A minibinder against Campylobacterales acylneuraminate cytidylyltransferase

Target sequence, which may be one domain of the enzyme: MFTAIIPIRRRDEQLEIADCNNFSLLERKIKSLKKVDYVSEIIIASNSLEIKEYVSSFGLGFYFRTEEEVQDNPEFFIGNIAKIIKNRHVIWTSCMNPFIDEKIFYETINDFLNLDLGLYDSLITCGKLDKFILDENGPLNFKTGHYHVNSRSLPELYYLVNGCFIIDRDLMVKYKYQWGKTPYKKILNPILTFEIKNEDDFLFFKKVLDGKENYDR

Starting binder, 64 residues: SDDDARDGPLLMGRVPAAATLRVFDADGDELPVIRQRDKFAVLLGDRDPNGLRLVWNDPDRFDR

Structure prediction before any mutation:
Amino acid sequence: MFTAIIPIRRRDEQLEIADCNNFSLLERKIKSLKKVDYVSEIIIASNSLEIKEYVSSFGLGFYFRTEEEVQDNPEFFIGNIAKIIKNRHVIWTSCMNPFIDEKIFYETINDFLNLDLGLYDSLITCGKLDKFILDENGPLNFKTGHYHVNSRSLPELYYLVNGCFIIDRDLMVKYKYQWGKTPYKKILNPILTFEIKNEDDFLFFKKVLDGKENYDR
Amino acid sequence: SDDDARDGPLLMGRVPAAATLRVFDADGDELPVIRQRDKFAVLLGDRDPNGLRLVWNDPDRFDR
């Protein structure tokens, strides 16, 4: 059995609970997780009293994050929330990745359960990075010269997608992080990597939902 | 109907925000395009994505 944690930092504009075609992004994620029979506990983790009140009637766990626990270093947050987690396996997921639904959770949990534990200690969802990368000192993943290198010649690079991370609770505490030293990288279909980072992304997602509702008539 | 079990395939992508985008199926019929600035989506139903024709232009395109 799995415990799902949805972390939410308090913000002036709290898109997680804003109306998104009659259900918030947070409600949609909760509904998806509740359809997954592997998931027996859902914890909303936030420093927001508004979020706490919003979810109070959903029959979920709520973990109030302190000011220290909303900093960049997750050590205190992970160490403290681990004390109230009921299950051995922990899922970390963001409601700001709205295309990650119950089908993806079920698939990802099964991938995790079938991992070779001699090779992998956790699972992370990723996207494939197909871009030329530079820093202040020049190219990082390609060479410059008299000829061009197409993106198919680039090394295999991946970026983290906050869709679904799975780790053993004790290992999470040991590493003080949401995933371990040897994570399996589950490469997501590009649509699934969509993240709502701002109001523009939020409006786009609402329009997609409008289209789906009208399409079904 | 809010039926999660019946989601059809979705085409998503990006075009320049100033660009117009029109999408046509294999029969030549125009499909509705969902737009938010540089992002777009098209609901395909049972259509094959490989049969679509995308027509777009960028009015801010540099000519030189």
């Amino acid at each position: 059995m799995f415990t799902a944690i949805i972390p939410i930092r308090r913000r002036d504009e709290q898109l997680e609970i804003a109306d998104c075609n009659n259900f918030s992004l947070l409600e949609r994620k909760i509904k998806s997780l509740k359809k997954v029979d592997y998931v027996s506990e859902i914890i909303i983790a936030s420093n927001s009293l508004e979020i706490k009140e919003y979810v109070s009637s959903f029959g979920l766990g709520f973990y109030f994050r302190t000011e220290e626990e909303v900093q960049d270093n997750p050590e205190f947050f992970i160490g403290n929330i681990a004390k109230i987690i009921k299950n051995r396996h922990v899922i970390w997921t963001s409601c700001m990745n709205p295309f990650i639904d119950e089908k993806i959770f079920y698939e990802t949990i099964n991938d995790f359960l079938n991992l070779d534990l001699g090779l992998y200690d956790s699972l992370i969802t990723c996207g494939k990075l197909d871009k030329f990368i530079l820093d202040e000192n020049g190219p990082l993943n390609f060479k410059t010269g008299h000829y061009h290198v197409n993106s198919r010649s680039l090394p295999e690079l991946y970026y983290l997608v906050n869709g679904c991370f799975i780790i053993d609770r004790d290992l999470m505490v040991k590493y003080k992080y949401q995933w371990g030293k040897t994570p399996y990288k589950k490469i997501l279909n590009p649509i699934l990597t969509f993240e709502i980072k701002n109001e523009d992304d939020f409006l786009f997602f609402k329009k997609v939902l409008d289209g789906k509702e009208n399409y079904d008539r | 109907s809010d039926d999660d079990a019946r989601d059809g395939p979705l085409l998503m992508g990006r075009v320049p925000a100033a660009a117009t985008l029109r999408v046509f199926d294999a029969d030549g019929d125009e499909l509705p395009v969902i737009r938010q600035r540089d992002k777009f989506a098209v609901l395909l139903g049972d259509r094959d994505p490989n049969g679509l024709r995308l027509v777009w232009n960028d009015p801010d395109r540099f000519d030189r």

The site considered here on acylneuraminate cytidylyltransferase was mostly helical, spanning residues from N189 to Y215 together with the loop residue F99. It offered a mix of nonpolar and charged side chains. All structures were modeled, and the effects on binding are computed estimates that no experiment has tested. Each variant was made from the running best and compared with it, and mutation positions always refer to the binder.

1. Q to F at position 36 and A to Q at position 41 reduced predicted binding relative to the starting design. One strand gained an aromatic ring and another a polar amide. Neither design could be placed reliably on the target, so no contacts explained the difference.

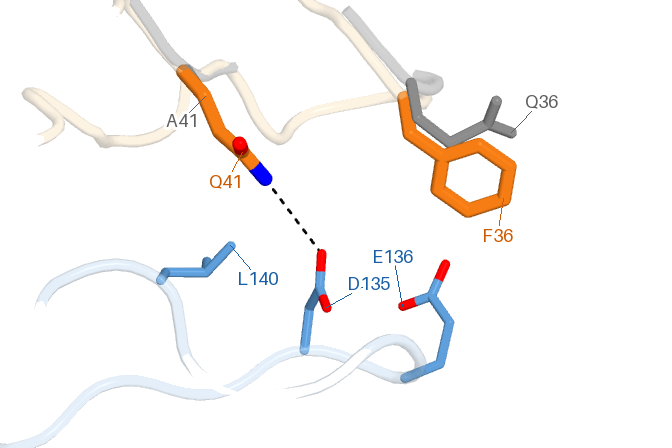
Q to F at position 36 and A to Q at position 41 near target D135, E136 and L140, with the old binder laid onto the new pose (old side chains gray, new orange, target residues blue). Throughout, dashed lines are the polar contacts of just the one model drawn; the text follows the consensus of the predictions, so the two can differ.

2. With D to Y at position 4, R to M at position 37 and L to M at position 44, computed binding went down. The mutations removed charges from the first strand and a loop, but the binder's placement remained uncertain. The starting design stayed the running best.

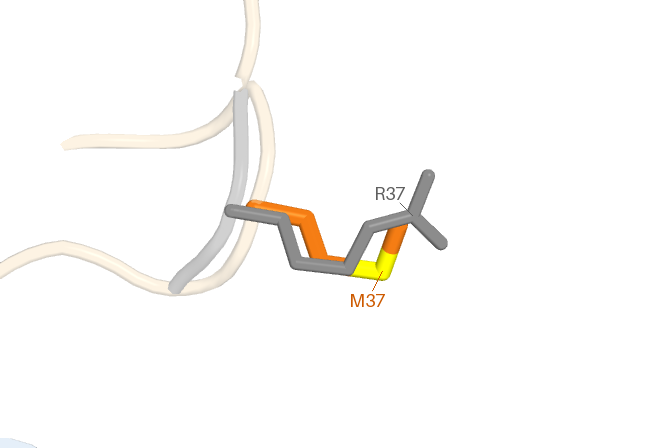
R to M at position 37, with the old binder laid onto the new pose and no target residue near enough to draw.

3. K to M at position 39 and L to I at position 43 improved predicted binding, and both were carried forward. The binder now took a defined position, with its M39 against target F204 and its I43, on the same strand, against target G211, K212 and Y215. Uncharged methionine plausibly suited the aromatic surface better than lysine, although neither mutation was tested alone.

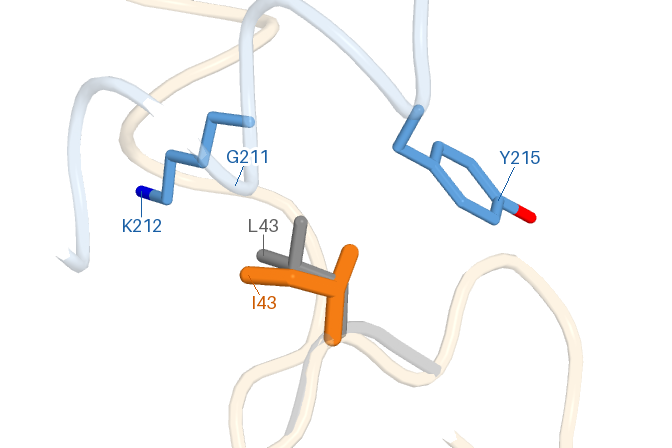
L to I at position 43, with target G211, K212 and Y215.

4. P to D at position 9 and Q to V at position 36 were predicted to boost binding greatly, giving a new running best. Binder Q36 had hydrogen-bonded to target D200 and K207 while resting against D200, L203 and F204. Valine packed against all of these without the hydrogen bonds, and a backbone hydrogen bond from binder R35 to target K207 also disappeared. Binder D9 grazed target K212, where proline had made no lasting contact. A compact, strand-favoring valine may have fitted better, or aspartate may have added charge attraction.

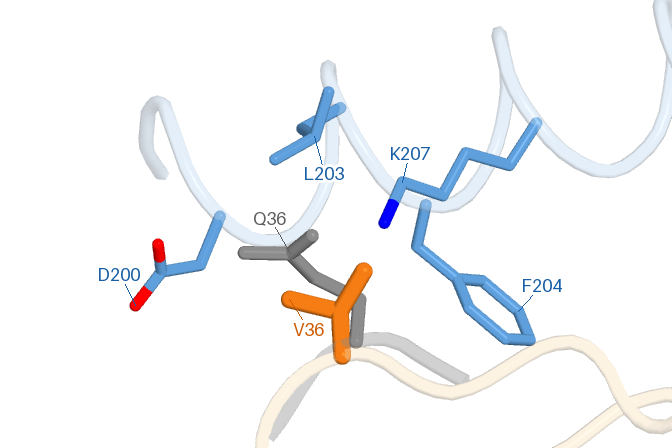
Q to V at position 36, with target D200, L203, F204 and K207.

5. The variant with D to W at position 3, M to F at position 12 and L to I at position 44 was predicted to bind more weakly. Binder M12 had lain against target F99, I191, F194 and F204; phenylalanine lost F99, although binder M39 gained target F194. Position 3 stayed out of contact, and position 44 still brushed target Y215. A rigid ring may have fitted this aromatic cluster less well than flexible methionine.

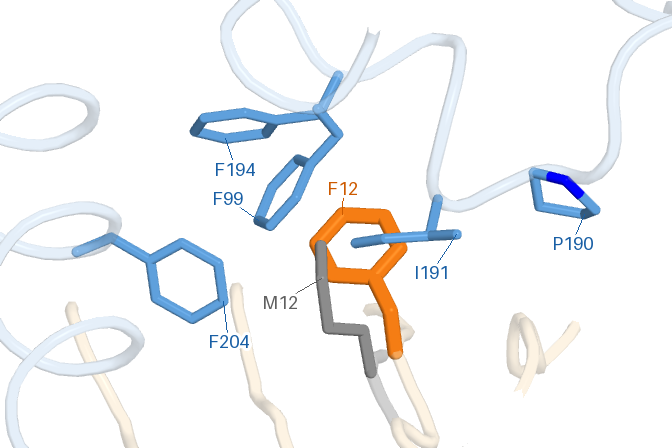
M to F at position 12, with target F99, P190, I191, F194 and F204.

6. R to L at position 6 and L to M at position 10 sharply reduced predicted binding. Binder L10 had nestled against target F99, I191 and V208, while binder R6 only skimmed I191. The variant could not be placed reliably. Losing the fit of the branched leucine was one possible cause, though losing arginine could also have mattered.

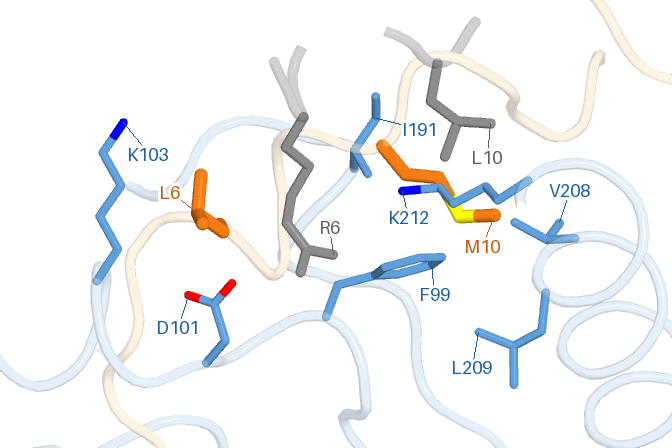
L to M at position 10 and R to L at position 6, laid onto the earlier design's pose, with target residues including F99, I191 and V208.

7. After D to E at position 3 and I to Q at position 34, computed binding went down. Position 3 remained uninvolved. Binder I34 had contacted target F204 and K207, whereas glutamine met K207 and G211. The polar amide was probably a poor substitute for hydrocarbon beside the F204 ring.

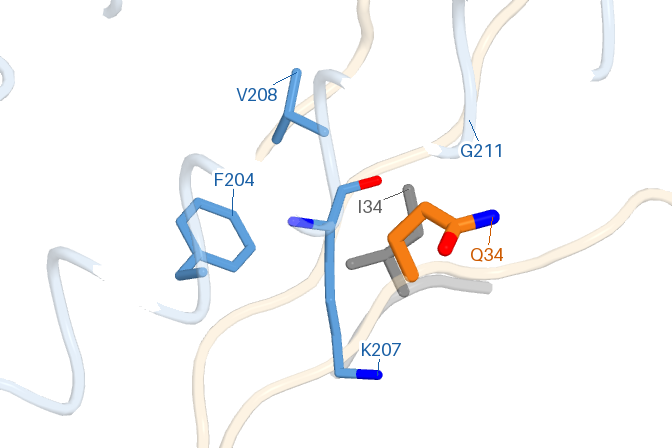
I to Q at position 34, with target F204, K207, V208 and G211.

8. D to L at position 7, on its own, improved predicted binding and was kept. Aspartate in this first strand had contacted only target N189, while leucine also reached I191 and L192. Elsewhere, binder M39 gained target F194 and binder I43 lost target K212. Covering nonpolar side chains with leucine in place of a carboxylate was the likely benefit.

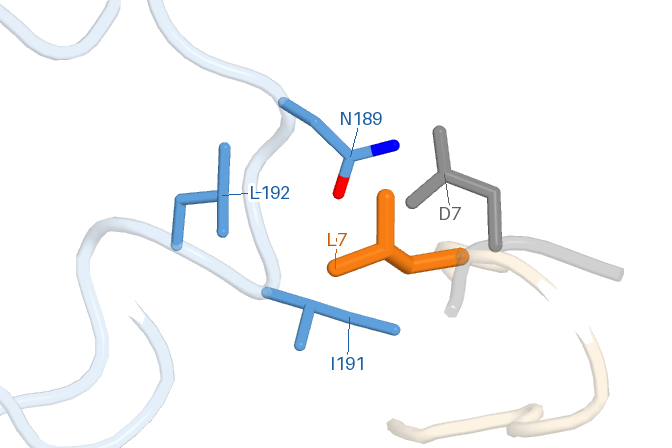
D to L at position 7, with target N189, I191 and L192.

9. G to M at position 45 and D to I at position 46 were predicted to diminish binding severely. Both original loop residues had made only glancing contact with target Y215, yet the variant had no dependable placement. Those contacts explained little; the loop may have needed glycine's flexibility or aspartate's polarity.

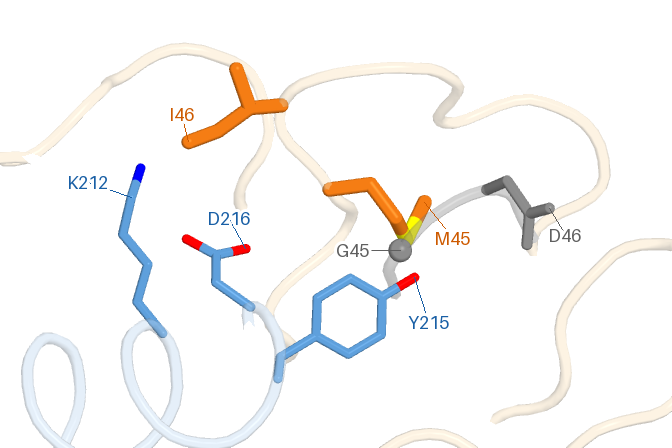
G to M at position 45 and D to I at position 46, with target K212, Y215 and D216.

10. Changing only L to F at position 10 reduced predicted binding. The ring kept leucine's contacts with target F99, I191 and V208 and added K212. Binder I43 also regained target K212, but binder M39 lost target F194. The extra bulk may have shifted the surrounding interface, so reaching further did not mean fitting better.

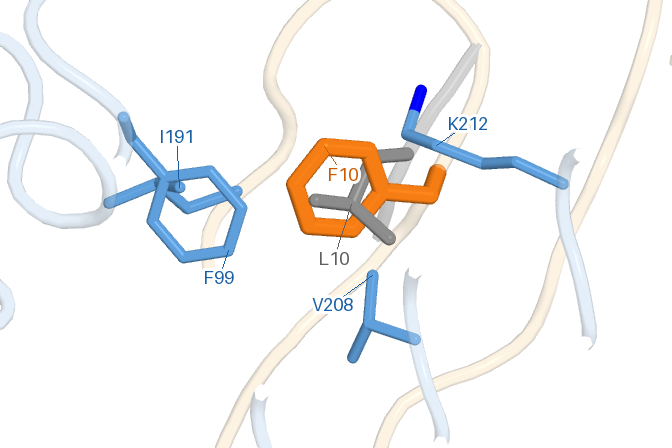
L to F at position 10, with target F99, I191, V208 and K212.

11. With D to R at position 29, F to W at position 40 and N to D at position 50, computed binding went up, and this variant became the running best. Loop positions 29 and 50 had no persistent target contact before or after, and tryptophan brushed target F204 just as phenylalanine had. Binder I43 recovered its contact with target K212, but the contacts did not clearly explain the gain.

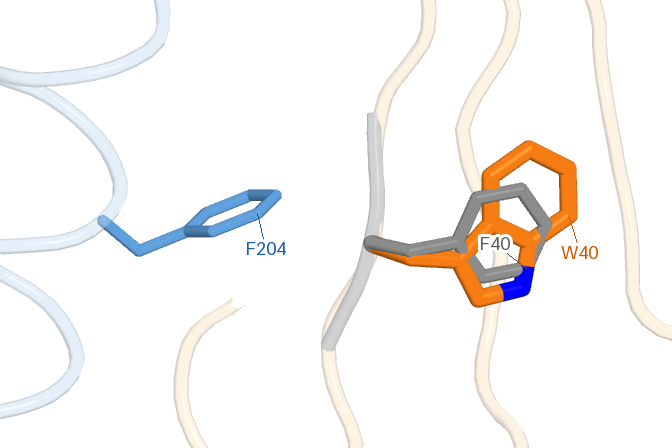
F to W at position 40, with target F204.

12. The combination of M to I at position 12, V to A at position 36 and I to L at position 43 was predicted to bind far more weakly. Binder M12 had occupied the target's aromatic cluster, while binder V36 and I43 covered the helical surface from target D200 to Y215. With these side chains shortened or reshaped, the placement became unreliable. Poorer packing was likely, but no single mutation could be blamed.

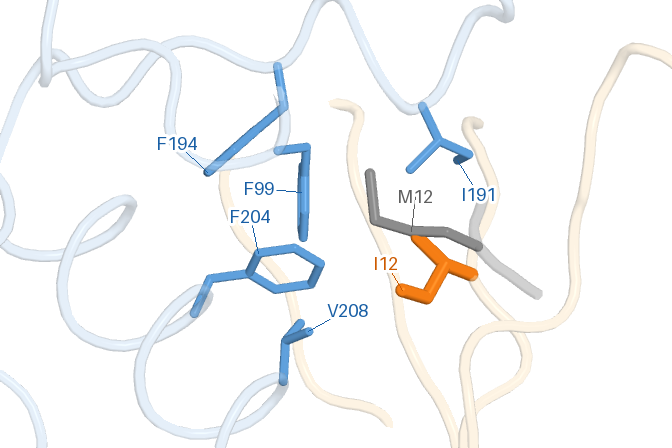
M to I at position 12, with target F99, I191, F194, F204 and V208.

13. S to G at position 1, D to E at position 3 and N to D at position 57 left predicted binding essentially unchanged. None of these positions engaged the target consistently in either design, and the mutations were not kept.

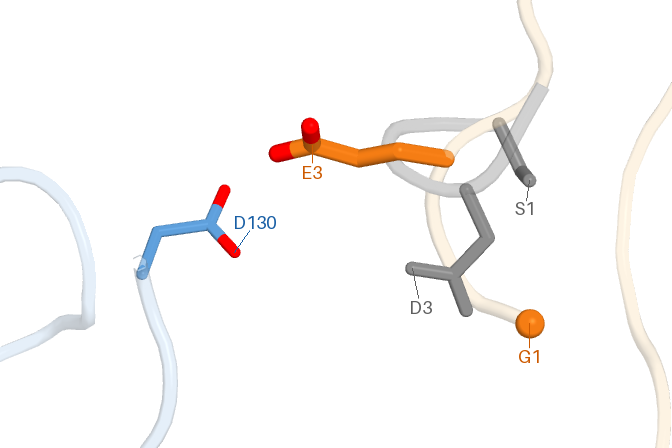
D to E at position 3 and S to G at position 1, with target D130.

14. R to G at position 6, L to F at position 7 and D to P at position 46 were predicted to diminish binding. Glycine preserved the backbone hydrogen bond to target N189, and proline still grazed target Y215. Binder L7 by then contacted target I191 and L192, to which phenylalanine added N189. Binder M39 exchanged target F194 for D200. That shift, a looser strand or a constrained loop could each have contributed.

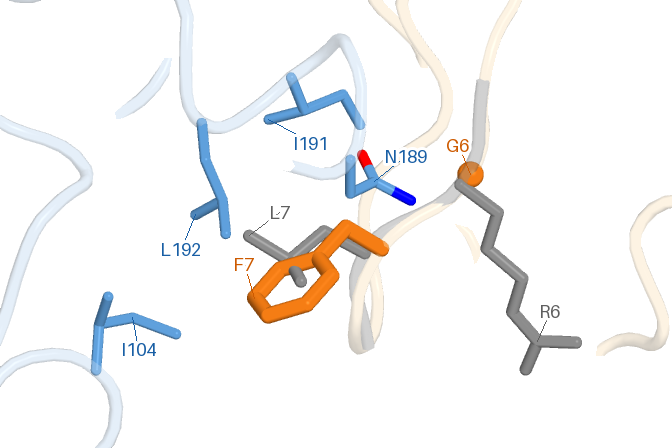
L to F at position 7 and R to G at position 6, with target I104, N189, I191 and L192.

15. After D to V at position 2 and G to R at position 51, computed binding stayed about level. Neither loop position had a lasting target contact before or after, which probably explained the tolerance. The running best was retained.

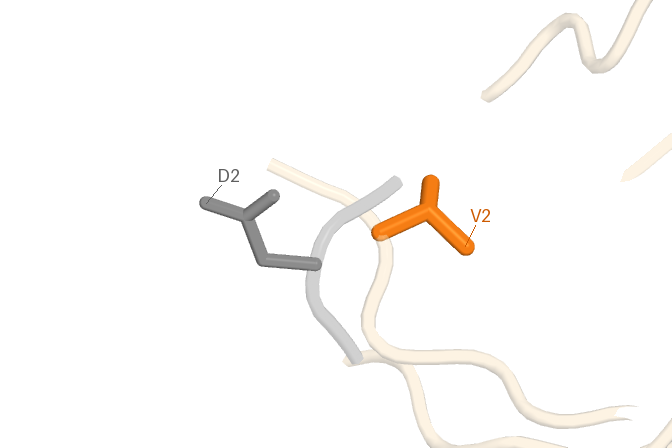
D to V at position 2, with the old binder laid onto the new pose and no target residue near enough to draw.

16. D to E at position 3 and W to L at position 56 made no appreciable difference to predicted binding and were not carried forward. Old and new side chains alike lay outside the interface, where even removing this large aromatic ring from a strand was tolerated.

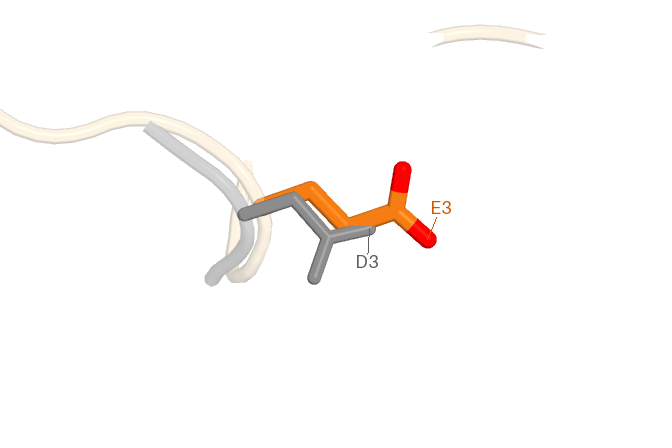
D to E at position 3, with no target residue within drawing distance.

17. L to A at position 7 and M to K at position 39 greatly reduced predicted binding. Alanine lost leucine's contacts with target I191 and L192. Lysine still lay against target F194 and F204 and added a salt bridge to target D201. That ion pair apparently could not offset the lost leucine packing, the cost of a charge beside aromatic rings, or both.

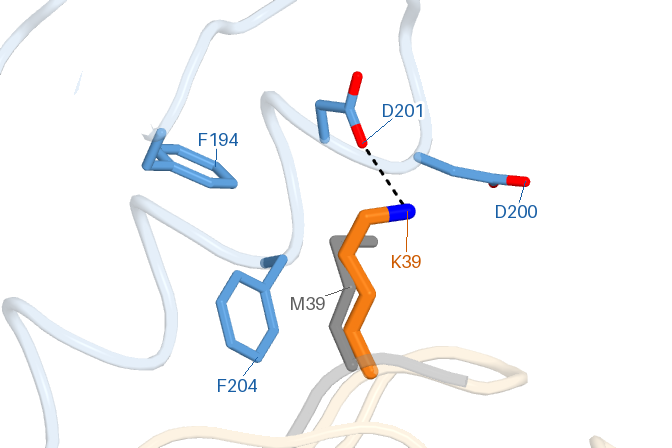
M to K at position 39, with target F194, D200, D201 and F204.

The best design overall was variant 11, which had a confidently modeled interface and was predicted to bind far more tightly than the start. It differed from the start in carrying L7, D9, R29, V36, M39, W40, I43 and D50.

Final binder: SDDDARLGDLLMGRVPAAATLRVFDADGRELPVIRVRDMWAVILGDRDPDGLRLVWNDPDRFDR

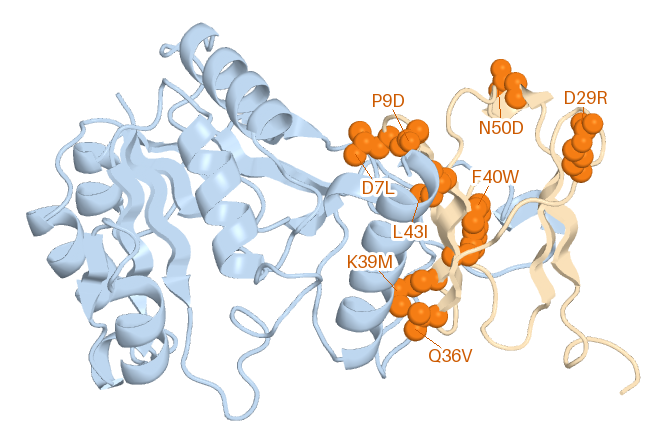
The whole final complex, with the target pale blue, the binder pale orange and side chains that differ from the start as orange spheres.

The predictions favored a binder whose strands presented medium-sized nonpolar side chains. Leucine at position 7 covered target I191 and L192, and leucine at position 10 met target F99, I191 and V208; these choices had the clearest support, from single mutations. Evidence from combined mutations favored flexible methionines at positions 12 and 39 against target F194 and F204, and branched I34, V36 and I43 along the target's helical surface. Polar contacts completed the final interface: binder D9 and R37 formed salt bridges with target K212 and D200, respectively, and binder R6 made a backbone hydrogen bond to target N189.

The predictions disfavored phenylalanine at position 10 and, less directly, at positions 7 and 12. They also went against variants that included alanine at 7 or 36, methionine at 10, glutamine at 34, lysine at 39, or large nonpolar residues at 45 and 46. Overall, they favored closely fitting aliphatic side chains over added aromatic bulk or polar groups within the nonpolar patch.